# A helical minibinder against a Xanthocytophaga S24 family peptidase

The starting design was a 65-residue minibinder that laid its first helix across an S24 family peptidase from Xanthocytophaga. All structures and binding effects here were computed, not measured.

Target sequence, possibly a single domain: MKVVDYFEAAEELFPTALPLYETYVPMGFPSPAENYTAASLDIATYLIRRKATTYYIKVEGDSMYPVIHSGALLVVDRSLYPRAGDIVVALINRELMVKRIRYSEEQIYLVAENEAYPTVAITHYTDFEVQGVVTFAINQFRKFD

Starting binder: PPEPFRLPFDEAGLSPEQKERLRLVQNRFKIEAYFLVHERGPEGAAEAIARLRREYRAQYEEIRQ

In silico complex, binder last:
């Protein structure tokens, strides 16, 4: 899966809080509507924990299908160190890619979610660097007309 | 971003062979550093990575001679 665009988080954010409806409240326990906490959510604030280290990328290809769809918007945090199972943006032999990272027996592996794509073993002959950890993927299912 | 798992690179005056040796040293350092973070977490690995960086820097300086 290849990166086709990237965007920094906006210098100034304008919060747009929208209702977040939680379904945790147990059934059969009525309370006045004002006693239910109707949380609100601004999506930019929710996605961006650290503005200085967060950026967005647009991606293409099907190597991370079905987890990440072609055309998805990814939220990436450069301040995070990659842990096993993380999806990372990595520079591999001068090419920027999105892969899942795995550690097994002293070998680092970069794994595509699509089984049609080969797993890449990282050796000391491989130039690689993790550029950030993907914290969110926004798949678009319905296209805008 | 986190301090990159990167040794200082000054390639001025280096032969192609020296540059390739430095690239391999850098790549070994990176692999070991990522494993340390994997095993110990970012905070738990910080001192070990700093020590590892010093050891690999010594190899880097040897190659430059």

One end of that helix, from R23 to I31, followed the target's I122–D127 loop into the strand beginning at F128. Farther along, the binder's Y34, F35 and H38 covered a patch around the target's Y103, I108 and V130. The binder's N-terminal loop, together with V37 and P42, gathered around target Y81. Each variant was compared with its parent, the highest-ranking design at the time.

## The N-terminal loop and the first helix

The first replacement was F to Y at position 5, where the phenylalanine lay against target Y81. This variant ranked higher and became the parent. The tyrosine kept the same contact, so no new interaction explained the gain, though a hydroxyl may suit a partly exposed ring.

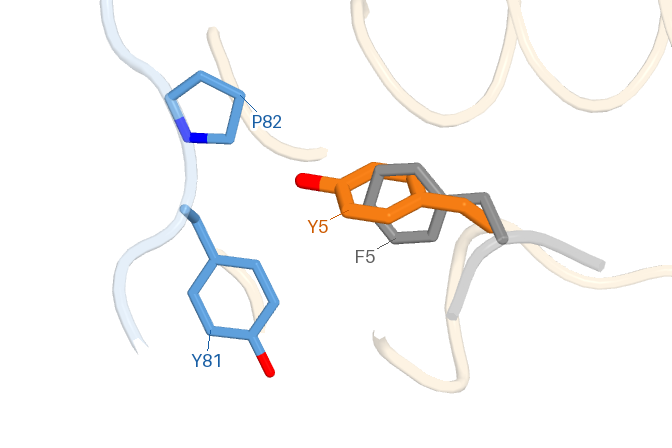
F to Y at position 5 beside target Y81 and P82, with the old side chain gray, the new one orange and target residues blue. Each close-up shows one of several predicted models, with close polar atoms joined by dashes; a bond that most other predictions lack is treated as absent in the text.

Next came Y to A at position 34. The tyrosine touched target P82, I108, F128 and V130 and hydrogen-bonded to the V130 backbone. The ranking fell steeply, and the complex could no longer be modelled reliably. A methyl group presumably could neither fill this hydrophobic site nor satisfy its backbone partner.

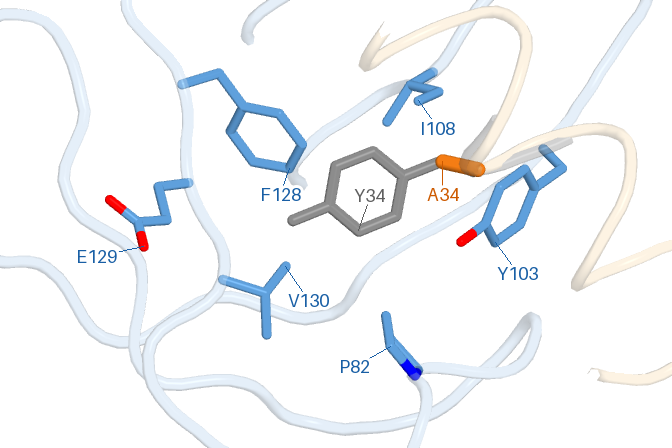
Y to A at position 34, overlaid on the parent's pose, with target P82, I108, F128 and V130.

One variant combined L to A at position 24, N to L at 27 and F to L at 35. On the target, L24 had touched H124 and Y125, N27 had hydrogen-bonded to D127 and the backbone of H124 and T126, and F35 had covered Y103 and E106–I108. It ranked far lower. A24 only grazed H124, L27 met H124 without hydrogen bonds, and L35 retained just Y103 and E106. The binder's R23 and R28 also lost interactions. Losing the asparagine's bonds was a plausible cause, but the replacements were not separated.

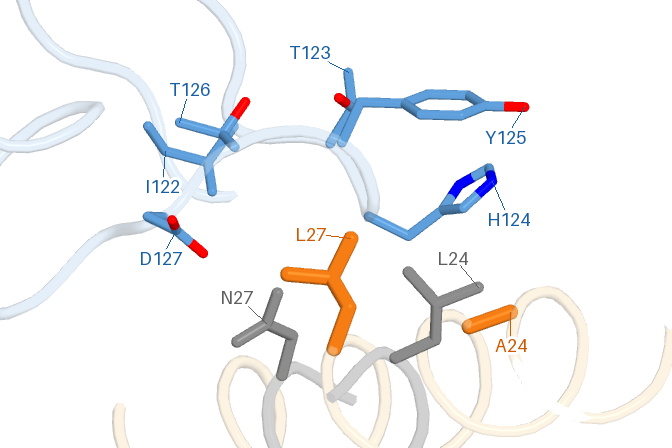
N to L at position 27 and L to A at 24, along the target's I122–D127 loop.

At the tip of the chain, P to H at position 1 replaced a proline resting against target E129. The result ranked far lower, with no dependable placement of the binder. So small a contact hardly explained this, although proline's rigidity may have helped organize the terminus.

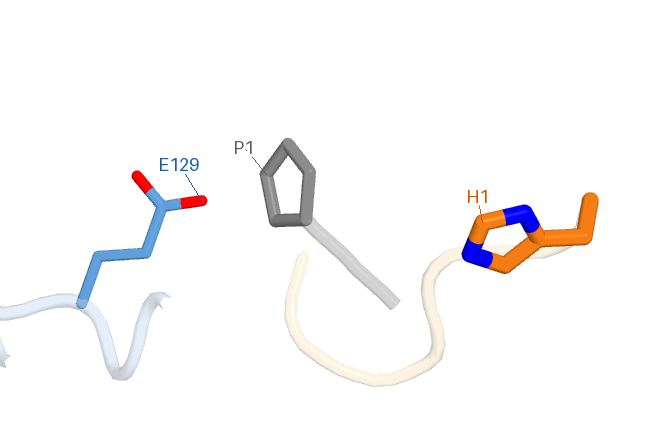
P to H at position 1, overlaid on the parent's pose, near target E129.

## Along the H124 loop

N to S at position 27 changed only the asparagine that bonded to target D127 and the backbone of H124 and T126. This variant ranked far below the parent and gave no trustworthy pose. Serine is polar, but probably too short to bridge the loop as an amide can, by both donating and accepting hydrogen bonds.

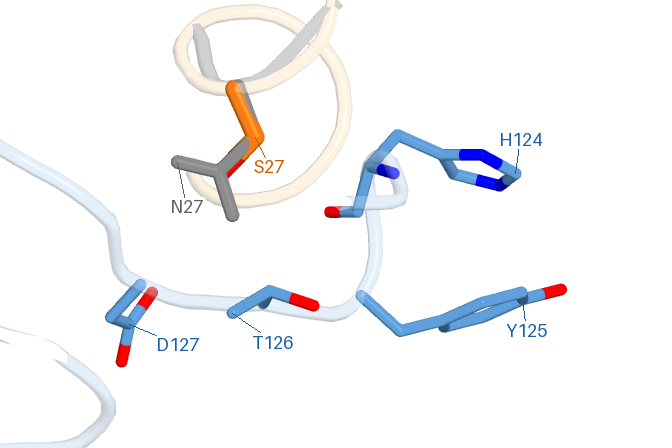
N to S at position 27, overlaid on the parent's pose, with target H124–D127.

The neighboring arginine lay along target H124 and hydrogen-bonded to it. Replacing it, R to A at position 28, gave a much lower ranking. Alanine still touched H124 but made no hydrogen bond, and the binder's R23 lost its salt bridge to target D127. In this parent, the replacement seemed to loosen that whole end of the helix.

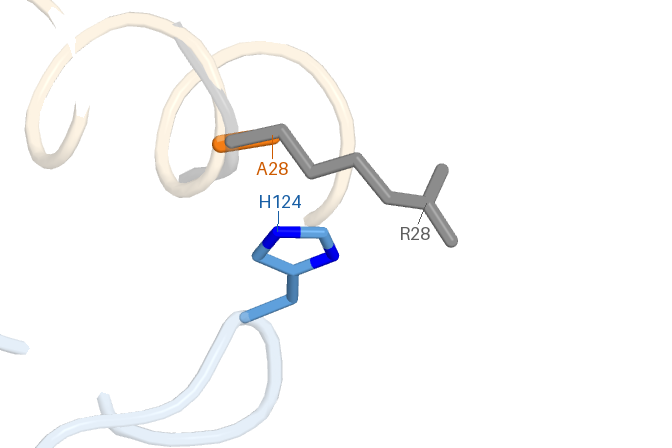
R to A at position 28 beside target H124.

Another variant carried P to K at position 4, R to Y at 28 and K to E at 30. The original residues had engaged target Y81, H124 and the F128 backbone, respectively. It too ranked far lower, and its binding mode was uncertain. Glutamate cannot donate lysine's hydrogen bond and might be repelled by target E129, but any of the replacements could have been responsible.

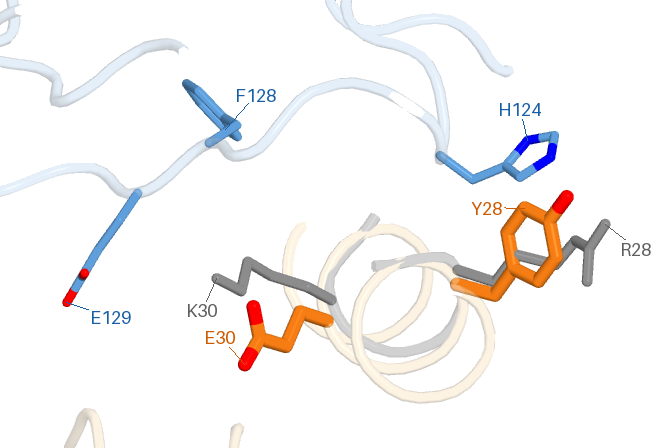
R to Y at position 28 and K to E at 30, overlaid on the parent's pose, with target H124, F128 and E129.

## Around Y103

H to N at position 38 replaced a histidine that leaned on target A84 and Y103. The variant ranked higher and was carried forward. Asparagine kept the Y103 contact and hydrogen-bonded to the A84 backbone, while the binder's I31 gained target I108 and Y34 gained target Y103. The smaller amide probably suited the exposed backbone and let the helix settle closer.

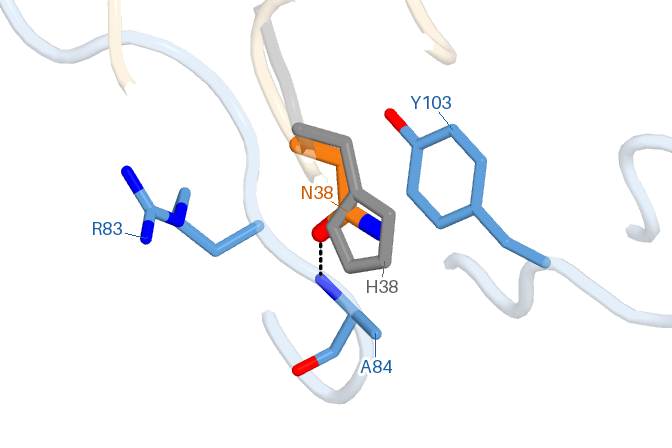
H to N at position 38 with target R83, A84 and Y103.

S to T at position 15, E to K at 32 and F to L at 35 then came together. Only F35 had persistently touched the target, at Y103 and E106–I108. The combination ranked higher and became the new parent. T15 and K32 made no lasting contacts, L35 reached only Y103 and E106, and the binder's P1 and Y34 let go of target E129 and Y103, respectively. The contacts did not explain the gain. Lysine might have complemented nearby acidic target residues, but no replacement could be credited alone. The result did show that L35 was tolerable, shifting suspicion for the earlier loss toward positions 24 and 27.

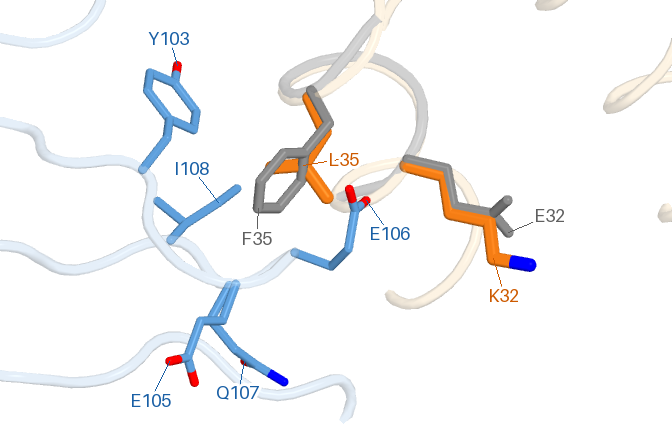
F to L at position 35 and E to K at 32, near target Y103 and E105–I108.

## The H124 and Y81 edges

R to K at position 28 again replaced the arginine bonded to target H124. The ranking was essentially unchanged, and the parent was kept. Lysine lay against H124 without the hydrogen bond, suggesting that this bond was dispensable here.

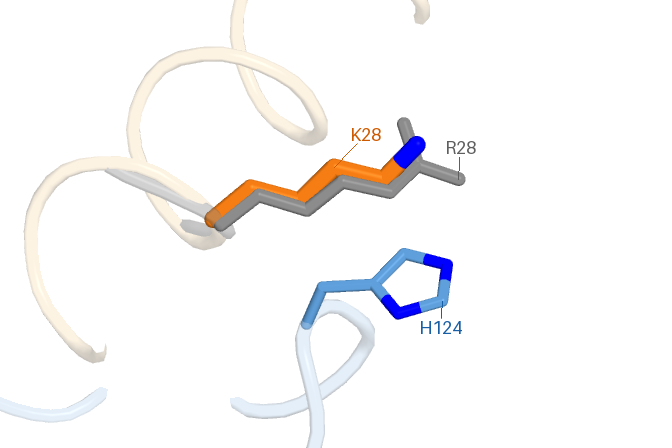
R to K at position 28 beside target H124.

In the N-terminal loop, P to Y at position 4 replaced a proline touching target Y81. This one ranked above the parent and succeeded it. Tyrosine kept the Y81 contact, the binder's P2 picked up target E129 and Q131, and K30 formed a salt bridge with target E129. Exchanging a constrained proline for an aromatic residue may have reseated the loop against the target's strand.

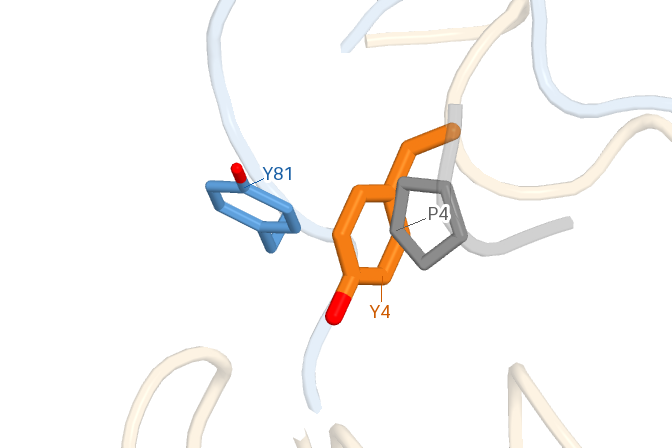
P to Y at position 4 against target Y81.

With R to I at position 28, the arginine on target H124 gave way to a branched hydrophobic residue. The variant ranked much lower, and no convincing complex emerged. Branching close to the backbone may have crowded H124 or strained the helix.

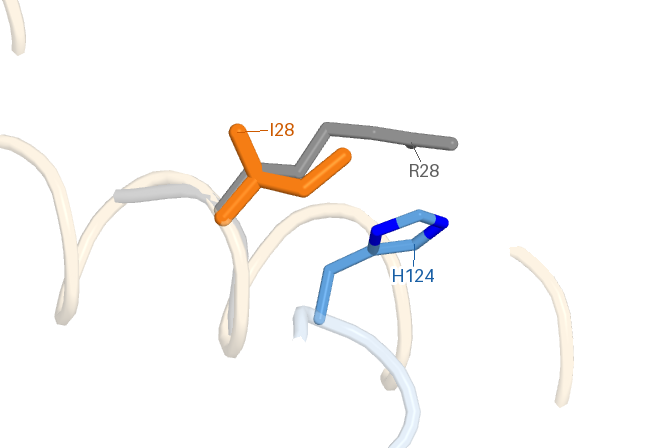
R to I at position 28, overlaid on the parent's pose, beside target H124.

R to A at position 28 was then repeated on the current parent, where arginine still bonded to target H124. This time the variant ranked about level and was not adopted. Alanine only brushed H124, yet no other contacts were lost. The intervening replacements may have secured the binder enough to make the arginine unnecessary. That also suggested isoleucine had suffered from its shape more than from the missing charge.

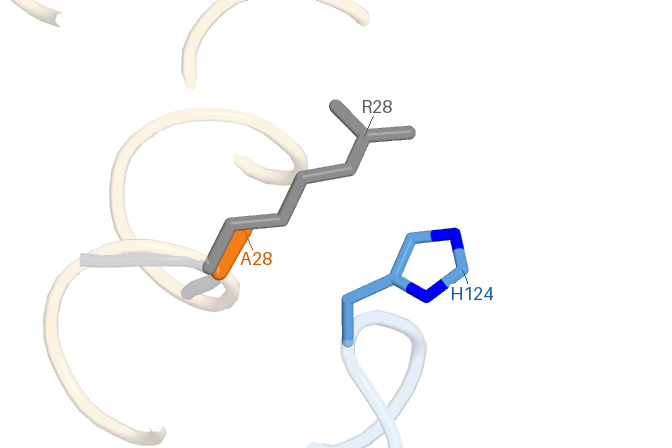
R to A at position 28 in the later parent, beside target H124.

In the second helix, P to K at position 42 altered another neighbor of target Y81. It ranked neither appreciably higher nor lower, so proline stayed. Lysine maintained the contact, probably through its aliphatic stem.

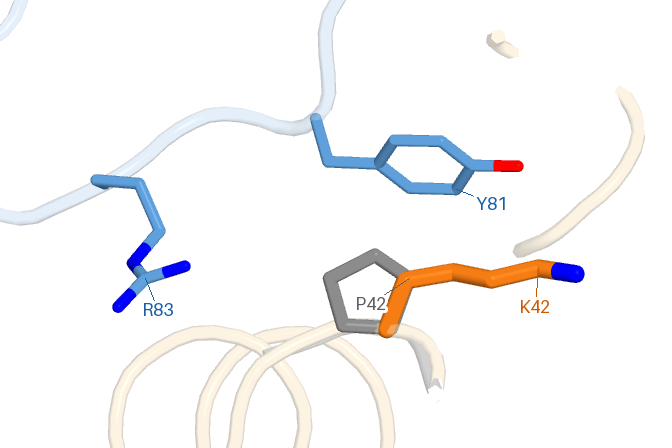
P to K at position 42 near target Y81 and R83.

## The face over I108

L to F at position 24, I to V at 31 and Y to H at 34 were made together. On the target, L24 had touched H124 and Y125, I31 had spanned I108 and I122–H124, and Y34 had occupied the site between P82, I108, F128 and V130. The ranking dropped sharply. F24 kept both partners, but V31 held only I108, and H34 lost P82 and the bond to the V130 backbone. Contacts at the binder's N-terminus also shifted. The shorter side chains at 31 and 34 probably underfilled the center of the interface, though neither was isolated.

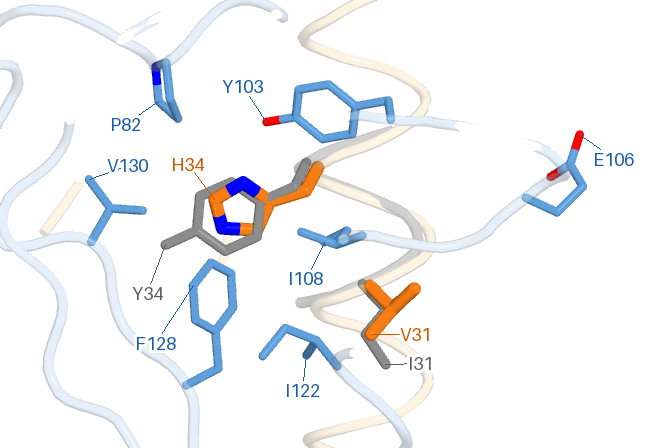
Y to H at position 34 and I to V at 31, with target P82, I108, I122, F128 and V130.

L to K at position 35 replaced a leucine that by then touched target Y103, E106 and I108. The variant ranked on a par with the parent, which was retained. Lysine kept Y103 and hydrogen-bonded to the target's E105 backbone, while binder E3 gained a salt bridge to target R78. These polar gains may have offset the lost packing.

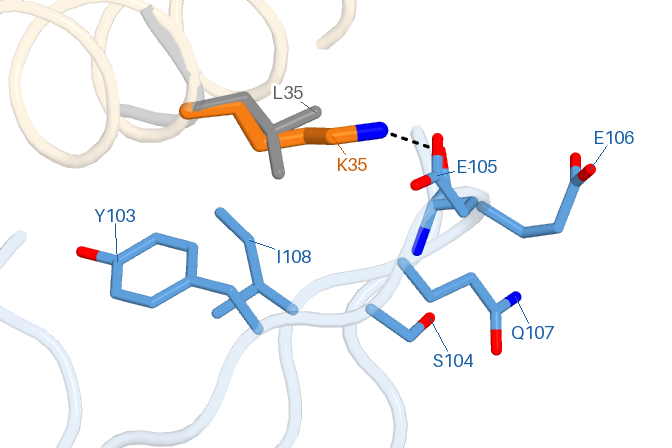
L to K at position 35 beside target Y103–I108.

## What the target favors

The best design carried Y4, Y5, T15, K32, L35 and N38. It ranked far higher than the start, with a confidently predicted interface.

Final binder: PPEYYRLPFDEAGLTPEQKERLRLVQNRFKIKAYLLVNERGPEGAAEAIARLRREYRAQYEEIRQ

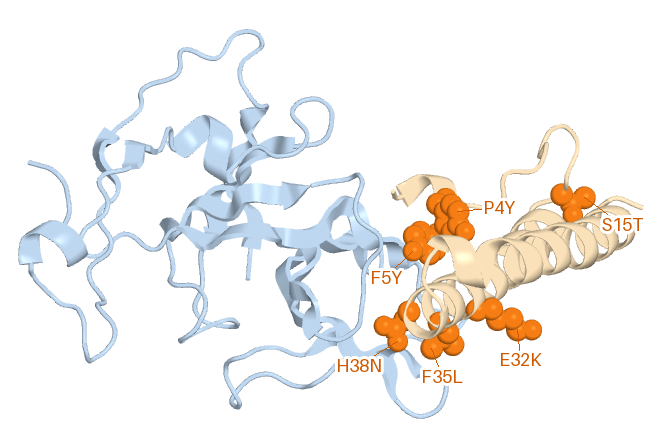
The final complex, with the target pale blue, the binder pale orange and side chains that differ from the start as orange spheres.

The predictions favored an interface built on binder Y34, filling the hydrophobic site and bonding to the target's V130 backbone, and N27, bridging the H124–D127 loop. Asparagine at 38 suited the target's A84 backbone, and tyrosines at 4 and 5 suited target Y81. The best model also used I31 to reach from target I108 to H124, with R23 and K30 pairing with target D127 and E129, although none of these was tested alone.

Positions 35 and 42 accepted lysine. Position 28 accepted lysine or alanine in later parents, but alanine was costly earlier, so tolerance depended on the rest of the binder. The predictions argued against shrinking Y34, giving up the amide at 27, placing isoleucine at 28 or exchanging the N-terminal proline for histidine.